Side-chain substitutions in a nanobody against translation initiation factor 5A

The target was translation initiation factor 5A from Candidatus Altarchaeales.

Target sequence: MGSEIDYEEARNLKINRYVLIDDEACKVIAIDHSKPGKHGEAKYRVEGIGIFDDRRRSFIVPASHKVEVPIVDKNTAQVLNATKDTLQLMDMKTFEVFEIPKPTDIDVQSNTEVSYISAVGKRKIVPKQ

Starting nanobody, numbered sequentially along the chain: QVQLQESGGGLVQPGGSLRLSCAASGRISSTSAMGWFRQAPGKGREFVASIYWGSDYTDYTDSVKGRFTISRDNAKNTMYLQMNNLKPEDTATYYCARIRPIELVLSLATADHWGQGTQVTVSS

Folding the sequences together gives this model.
Amino acid sequence: MGSEIDYEEARNLKINRYVLIDDEACKVIAIDHSKPGKHGEAKYRVEGIGIFDDRRRSFIVPASHKVEVPIVDKNTAQVLNATKDTLQLMDMKTFEVFEIPKPTDIDVQSNTEVSYISAVGKRKIVPKQ
Amino acid sequence: QVQLQESGGGLVQPGGSLRLSCAASGRISSTSAMGWFRQAPGKGREFVASIYWGSDYTDYTDSVKGRFTISRDNAKNTMYLQMNNLKPEDTATYYCARIRPIELVLSLATADHWGQGTQVTVSS
Repeated sequence: MGSEIDYEEARNLKINRYVLIDDEACKVIAIDHSKPGKHGEAKYRVEGIGIFDDRRRSFIVPASHKVEVPIVDKNTAQVLNATKDTLQLMDMKTFEVFEIPKPTDIDVQSNTEVSYISAVGKRKIVPKQ
Repeated sequence: QVQLQESGGGLVQPGGSLRLSCAASGRISSTSAMGWFRQAPGKGREFVASIYWGSDYTDYTDSVKGRFTISRDNAKNTMYLQMNNLKPEDTATYYCARIRPIELVLSLATADHWGQGTQVTVSS
């Protein structure tokens, strides 16, 4: 089943994969771990960058700690309409029509195809390749 | 926005037991931790116990080890503190907190949201 969220132990996270930190989908950019103390297991320090807000986040948890891994999809959509504040898009596989805020960092023109990512109920236009 | 509410405080005799509960009204991320802190009259707030929300890893301040047990029930979005063999020096207002686990050792400095507190009084 393609669920929105999977679970994984912290020790199995990899750089460039995804994890939820503070309920935000983040791309893992750094992983480090400590050796266990006398009565504990190793702890993993994980740092990520939010996919939708570009904020750095981190956590330090035991190696066996279950963390949430978002399913991140990359798809294409056609720009149907652009208003002052919003874009109306149609996914090119499903033909679902949806609206997102107009991005400030990507020039988007009507009647063009764009790439977008979706995760945890959020969507964002991303640069082409 | 998470809201935390403690309950279960009260007056007990030395050697008695109490069970505190902390109910959360918002989602607690699996990468969070939760903890109990206490503040006695005229003193600063101090760490008592913590638990990671995604594992069974717990920690306790030395003075409560073997007497207090922290636990969680993620389905009920609730954390507990079982306090046994209570002593007069355990008298304090007990606070639950959400903790950002951004340091190796969880502490007062890593707590980012607090409940209102519940009073525990241990006296004869």

All structures and changes in binding were predicted by computation, and none was measured.

The first trial made the substitution Y57D in CDR2 of the starting design, the initial template. Tyr57 had rested against the target's Lys43 and Pro62. The modelled interface was about as good as before. Aspartate kept the Pro62 contact but lay near the like charge of target Glu41, while binder Tyr52 and Leu104 lost their hydrogen bonds to Lys43. The contacts did not explain why this cost so little, and the template kept tyrosine.

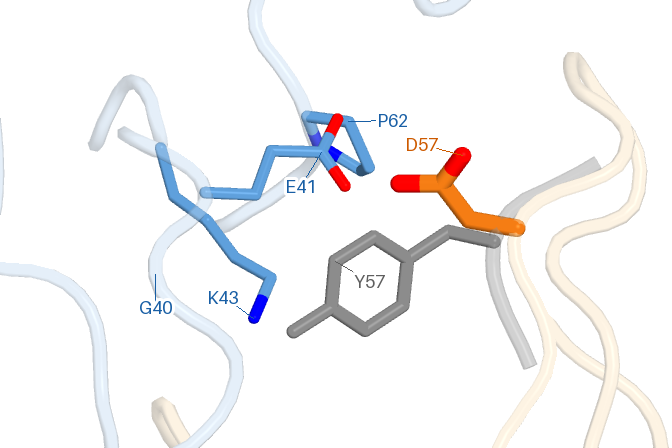
Y57D, with the old side chain in gray, the new one in orange and target Gly40, Glu41, Lys43 and Pro62 in blue. Dashes in these pictures mark polar contacts in a single prediction; a bond that most other predictions lack is treated as absent in the text.

Trial 2 introduced I102N in CDR3, where isoleucine only grazed target Ser58 and Ile60. The calculation strongly disfavored it. No reliable binding mode emerged, and since so little contact was at stake, the side chain's shape may have mattered to the loop itself.

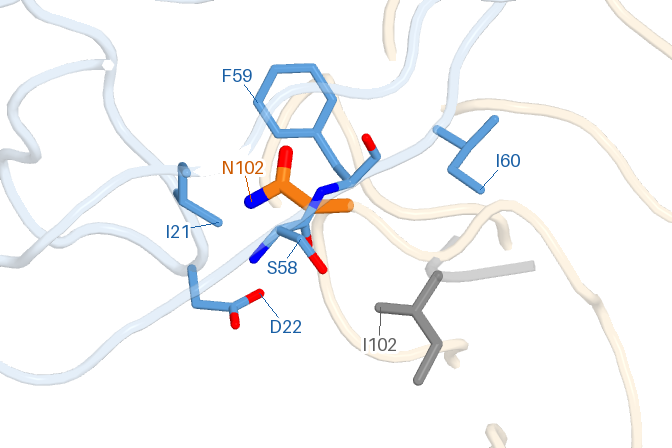
I102N, overlaid on the template's pose, with target Ile21, Asp22, Ser58, Phe59 and Ile60.

In trial 3, S55P replaced a CDR2 serine that lay against target His65. The variant was expected to be a much weaker binder and could not be placed with confidence. Proline restricts the backbone and removes its amide hydrogen, either of which could have distorted this turn.

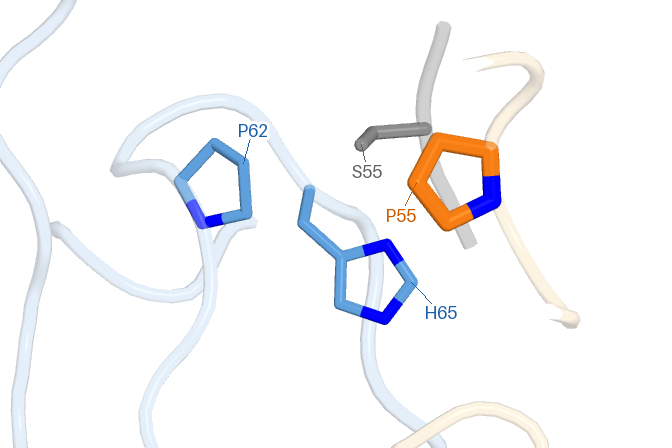
S55P beside target Pro62 and His65.

Trial 4, E103G, removed a CDR3 side chain at the fringe of target Ile60. The calculation was essentially indifferent, and the template was unchanged. Glycine made the same marginal contact, suggesting that the glutamate contributed little.

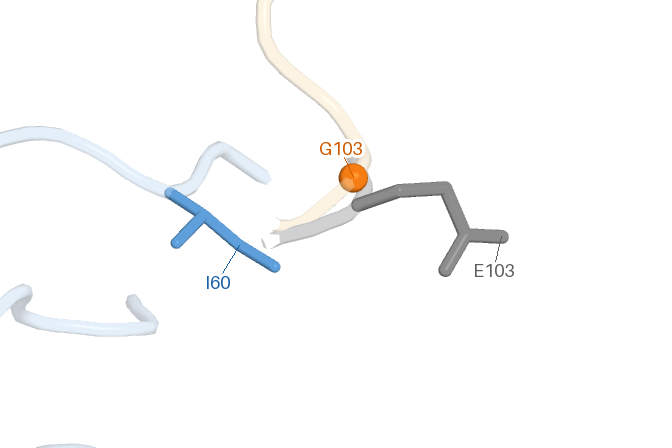
E103G beside target Ile60.

Trial 5 returned with I102T to the CDR3 isoleucine that brushed target Ser58 and Ile60. Predicted binding stayed about level, and the substitution was not adopted. Threonine lightly touched those residues and target Arg45; elsewhere, binder Ser30 gained a hydrogen bond to the backbone of target Lys66, and binder Arg27 lost its packing against target Asp23. Threonine shares isoleucine's branched beta carbon, which asparagine lacks, so branching may have counted for more than hydrophobicity.

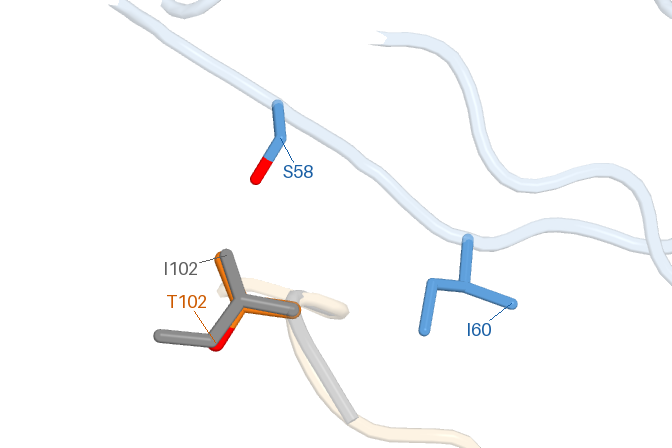
I102T with target Ser58 and Ile60.

Trial 6 tested P101Y in CDR3, where the proline's backbone was hydrogen-bonded to that of Ile60 in a target strand. The modelled interface deteriorated sharply, leaving no dependable pose. The proline ring had probably held the loop in position for that bond.

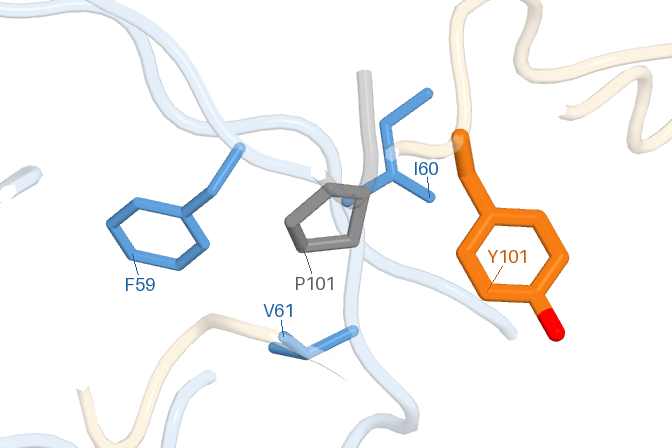
P101Y with target Phe59, Ile60 and Val61.

Trial 7 made Y52W in CDR2. Tyr52 had formed a hydrogen bond with target Lys43 and nestled against Val61, Pro62 and His65. Tryptophan was heavily disfavored by the calculation. Its contacts could not be assigned, but the larger ring plausibly did not fit and could not reproduce the hydroxyl's bond.

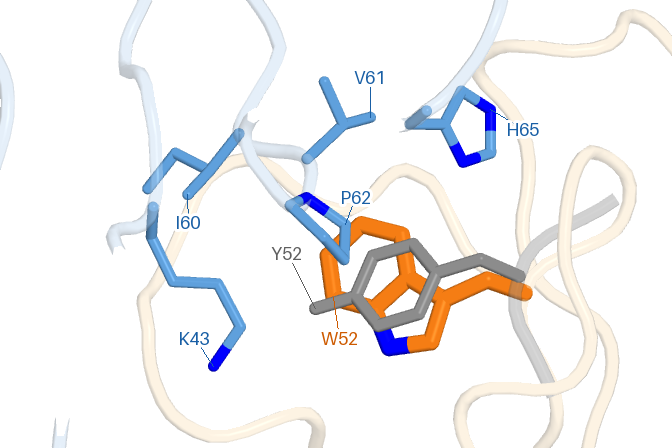
Y52W among target Lys43, Ile60, Val61, Pro62 and His65.

Trial 8, Y52G, removed the same side chain from its place between target Lys43 and His65. A far weaker binder was expected. The complex was uncertain, presumably because glycine supplied neither the packing surface nor the polar tip.

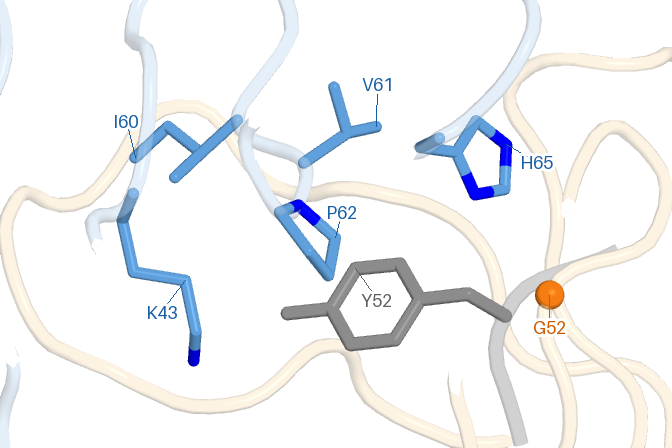
Y52G among target Lys43, Ile60, Val61, Pro62 and His65.

In trial 9, Y52R exchanged this partner of target Lys43 for a flexible, positive side chain. The modelled interface deteriorated greatly, and no credible arrangement was found. Arginine would probably have matched the ring's space poorly while bringing a like charge toward the lysine.

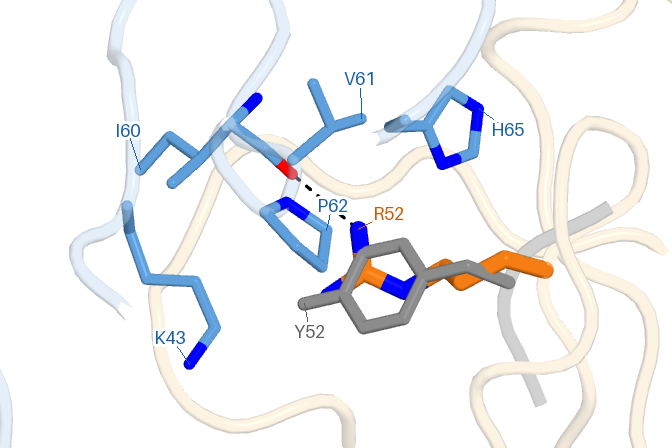
Y52R among target Lys43, Ile60, Val61, Pro62 and His65.

Trial 10, Y57W, enlarged the CDR2 ring that lay against target Lys43 and Pro62. The modelled interface improved, and the variant became the template. Tryptophan retained both contacts and reached target Glu41 as well. Its broad face likely covered more of the nonpolar stems of these charged residues, a useful addition even though aspartate had shown that a ring was dispensable.

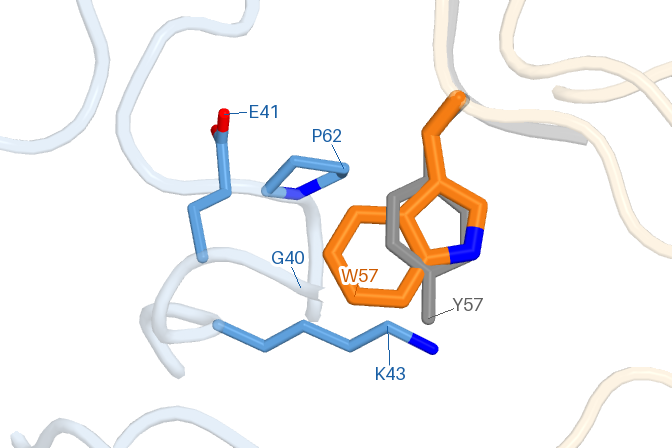
Y57W with target Gly40, Glu41, Lys43 and Pro62.

Trial 11 applied Y52F to the new template, deleting only the hydroxyl of the tyrosine that bonded to target Lys43. The calculation strongly disfavored the change and gave no trustworthy pose. Because the ring remained, the result pointed to the hydrogen bond as a major part of the tyrosine's role.

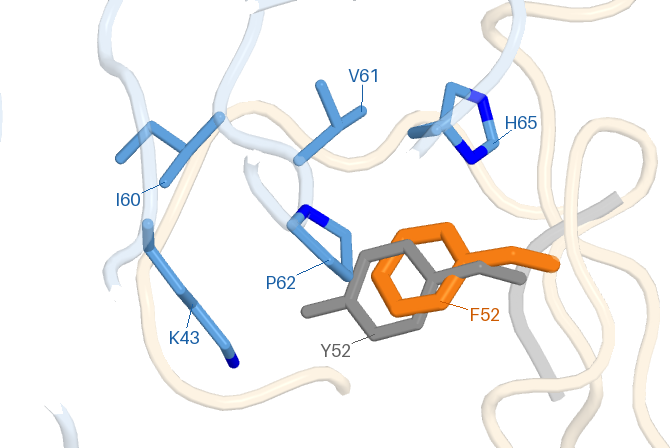
Y52F among target Lys43, Ile60, Val61, Pro62 and His65.

Trial 12 made W53I at a CDR2 position with only a glancing contact to target His65. The variant was expected to be a weaker binder. Isoleucine touched His65 just as lightly, but binder Trp57 no longer lay against target Lys43. Trp53 may therefore have acted indirectly, by supporting the loop.

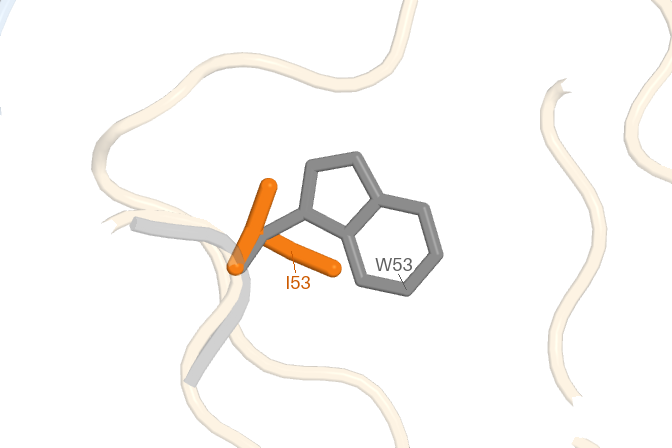
W53I, with no target residue near enough to be drawn.

In trial 13, G54K added a side chain to a CDR2 glycine whose backbone formed hydrogen bonds with target His65 and the backbone of Lys66. The calculation favored it, and it joined Y57W in the template. Lys54 kept the bond to Lys66, lost the one to His65 and packed against both residues. Binder Tyr52 and Ser55 gained packing with target Lys43 and Pro62, respectively, although binder Pro101 drew away from target Val61. With no salt bridge formed, the benefit probably came from lysine's long hydrocarbon stem.

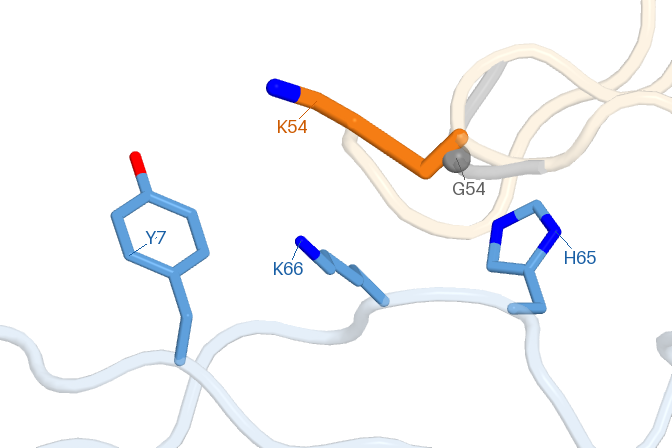
G54K with target Tyr7, His65 and Lys66.

Trial 14 tested R27H in CDR1, where arginine leaned on target Asp23 and formed salt bridges with it and Glu68. The modelled interface neither improved nor deteriorated appreciably, so arginine stayed. Histidine offered just a hydrogen bond to Asp23. The salt bridges apparently added little, as is common when water competes for charged groups.

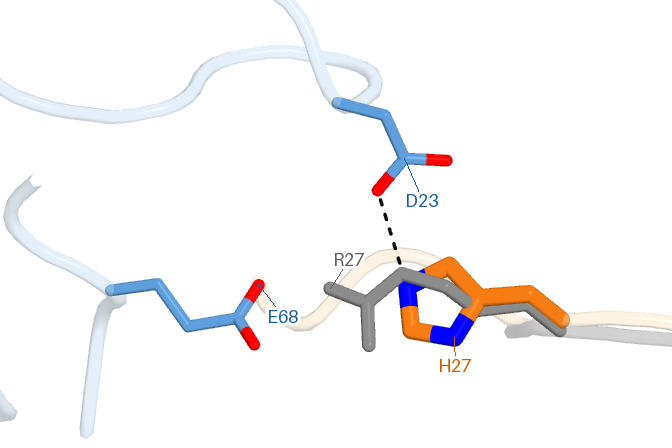
R27H with target Asp23 and Glu68.

Trial 15, P101I, revisited the CDR3 proline whose backbone paired with target Ile60. Much weaker binding was predicted, with no well-defined placement. As with tyrosine, the likely cause was loss of proline's backbone constraint, though added bulk could also have contributed.

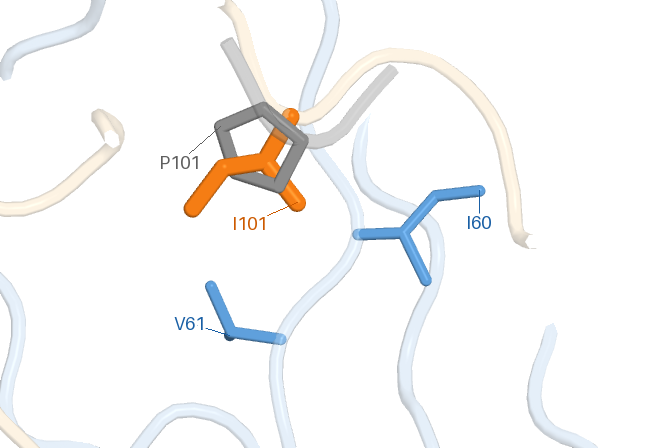
P101I beside target Ile60 and Val61.

Trial 16 introduced D59Y in CDR2, where aspartate scarcely reached target His39. The modelled interface deteriorated severely. Tyrosine only skimmed target Lys43, while binder Tyr52 lost its hydrogen bond and packing with that lysine, and binder Lys54 lost its packing with target His65. New contacts appeared, from binder Tyr52 and Leu104 to target Ile60 and from binder Ser55 to His65, but seemingly could not offset the disturbance around Lys43.

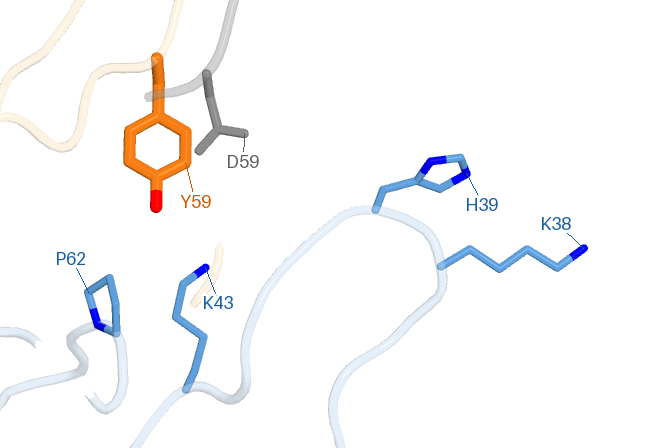
D59Y with target Lys38, His39, Lys43 and Pro62.

Trial 17 made S30Y in CDR1. Serine had touched and hydrogen-bonded to target Glu68, while its backbone bonded to target His65. The variant was expected to be a stronger binder and became the template. Tyr30 kept the backbone bond and spread across target Tyr7, Lys66, Val67 and Glu68, and binder Ser55 gained a hydrogen bond to His65. Wider coverage of these strands probably outweighed the lost bond to Glu68.

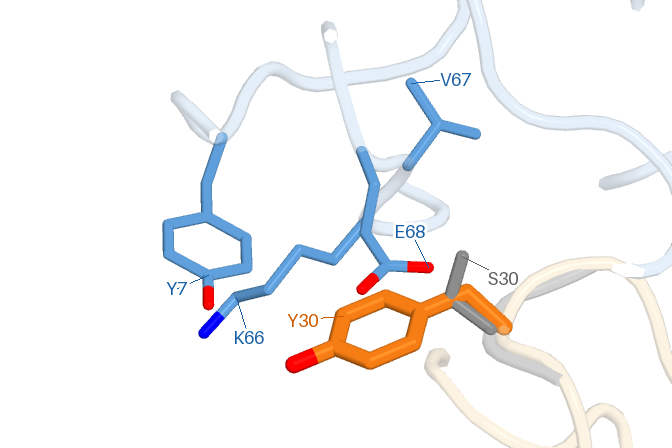
S30Y with target Tyr7, Lys66, Val67 and Glu68.

The best design thus carried S30Y, G54K and Y57W. Its interface was confidently predicted, and it was expected to bind far more strongly than the starting nanobody.

Final sequence: QVQLQESGGGLVQPGGSLRLSCAASGRISYTSAMGWFRQAPGKGREFVASIYWKSDWTDYTDSVKGRFTISRDNAKNTMYLQMNNLKPEDTATYYCARIRPIELVLSLATADHWGQGTQVTVSS

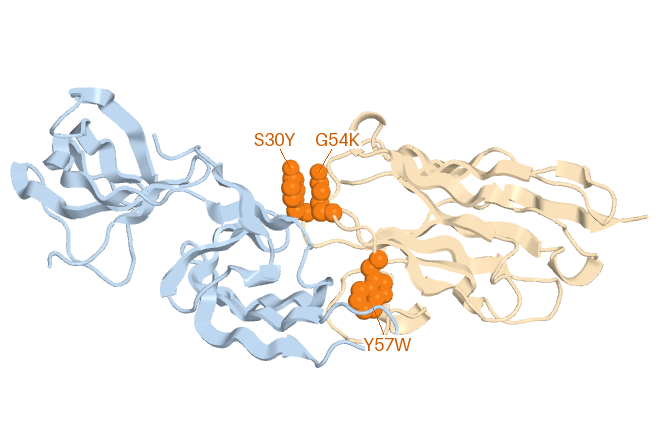
The final complex, with the target in pale blue, the binder in pale orange and the substituted side chains as orange spheres.

Overall, the predictions favored a binder that preserved its hold on target Lys43 and the stretch from Ile60 to Glu68 while adding packing around it. In the binder, that meant tyrosine at 52, hydroxyl included, and proline at 101, where the two backbones paired. The gains came from an aromatic ring at 30 over the target's strands, a long side chain at 54 along target His65 and Lys66, and a broad ring at 57 against target Glu41, Lys43 and Pro62.

The predictions also favored keeping binder Trp53, Asp59 and a beta-branched residue at 102, so sparse contact did not make a position free to change, although histidine at 27 and glycine at 103 were tolerated. The changes to avoid, by the same calculations, were replacing Tyr52 or Pro101 and introducing isoleucine at 53, proline at 55, tyrosine at 59 or asparagine at 102.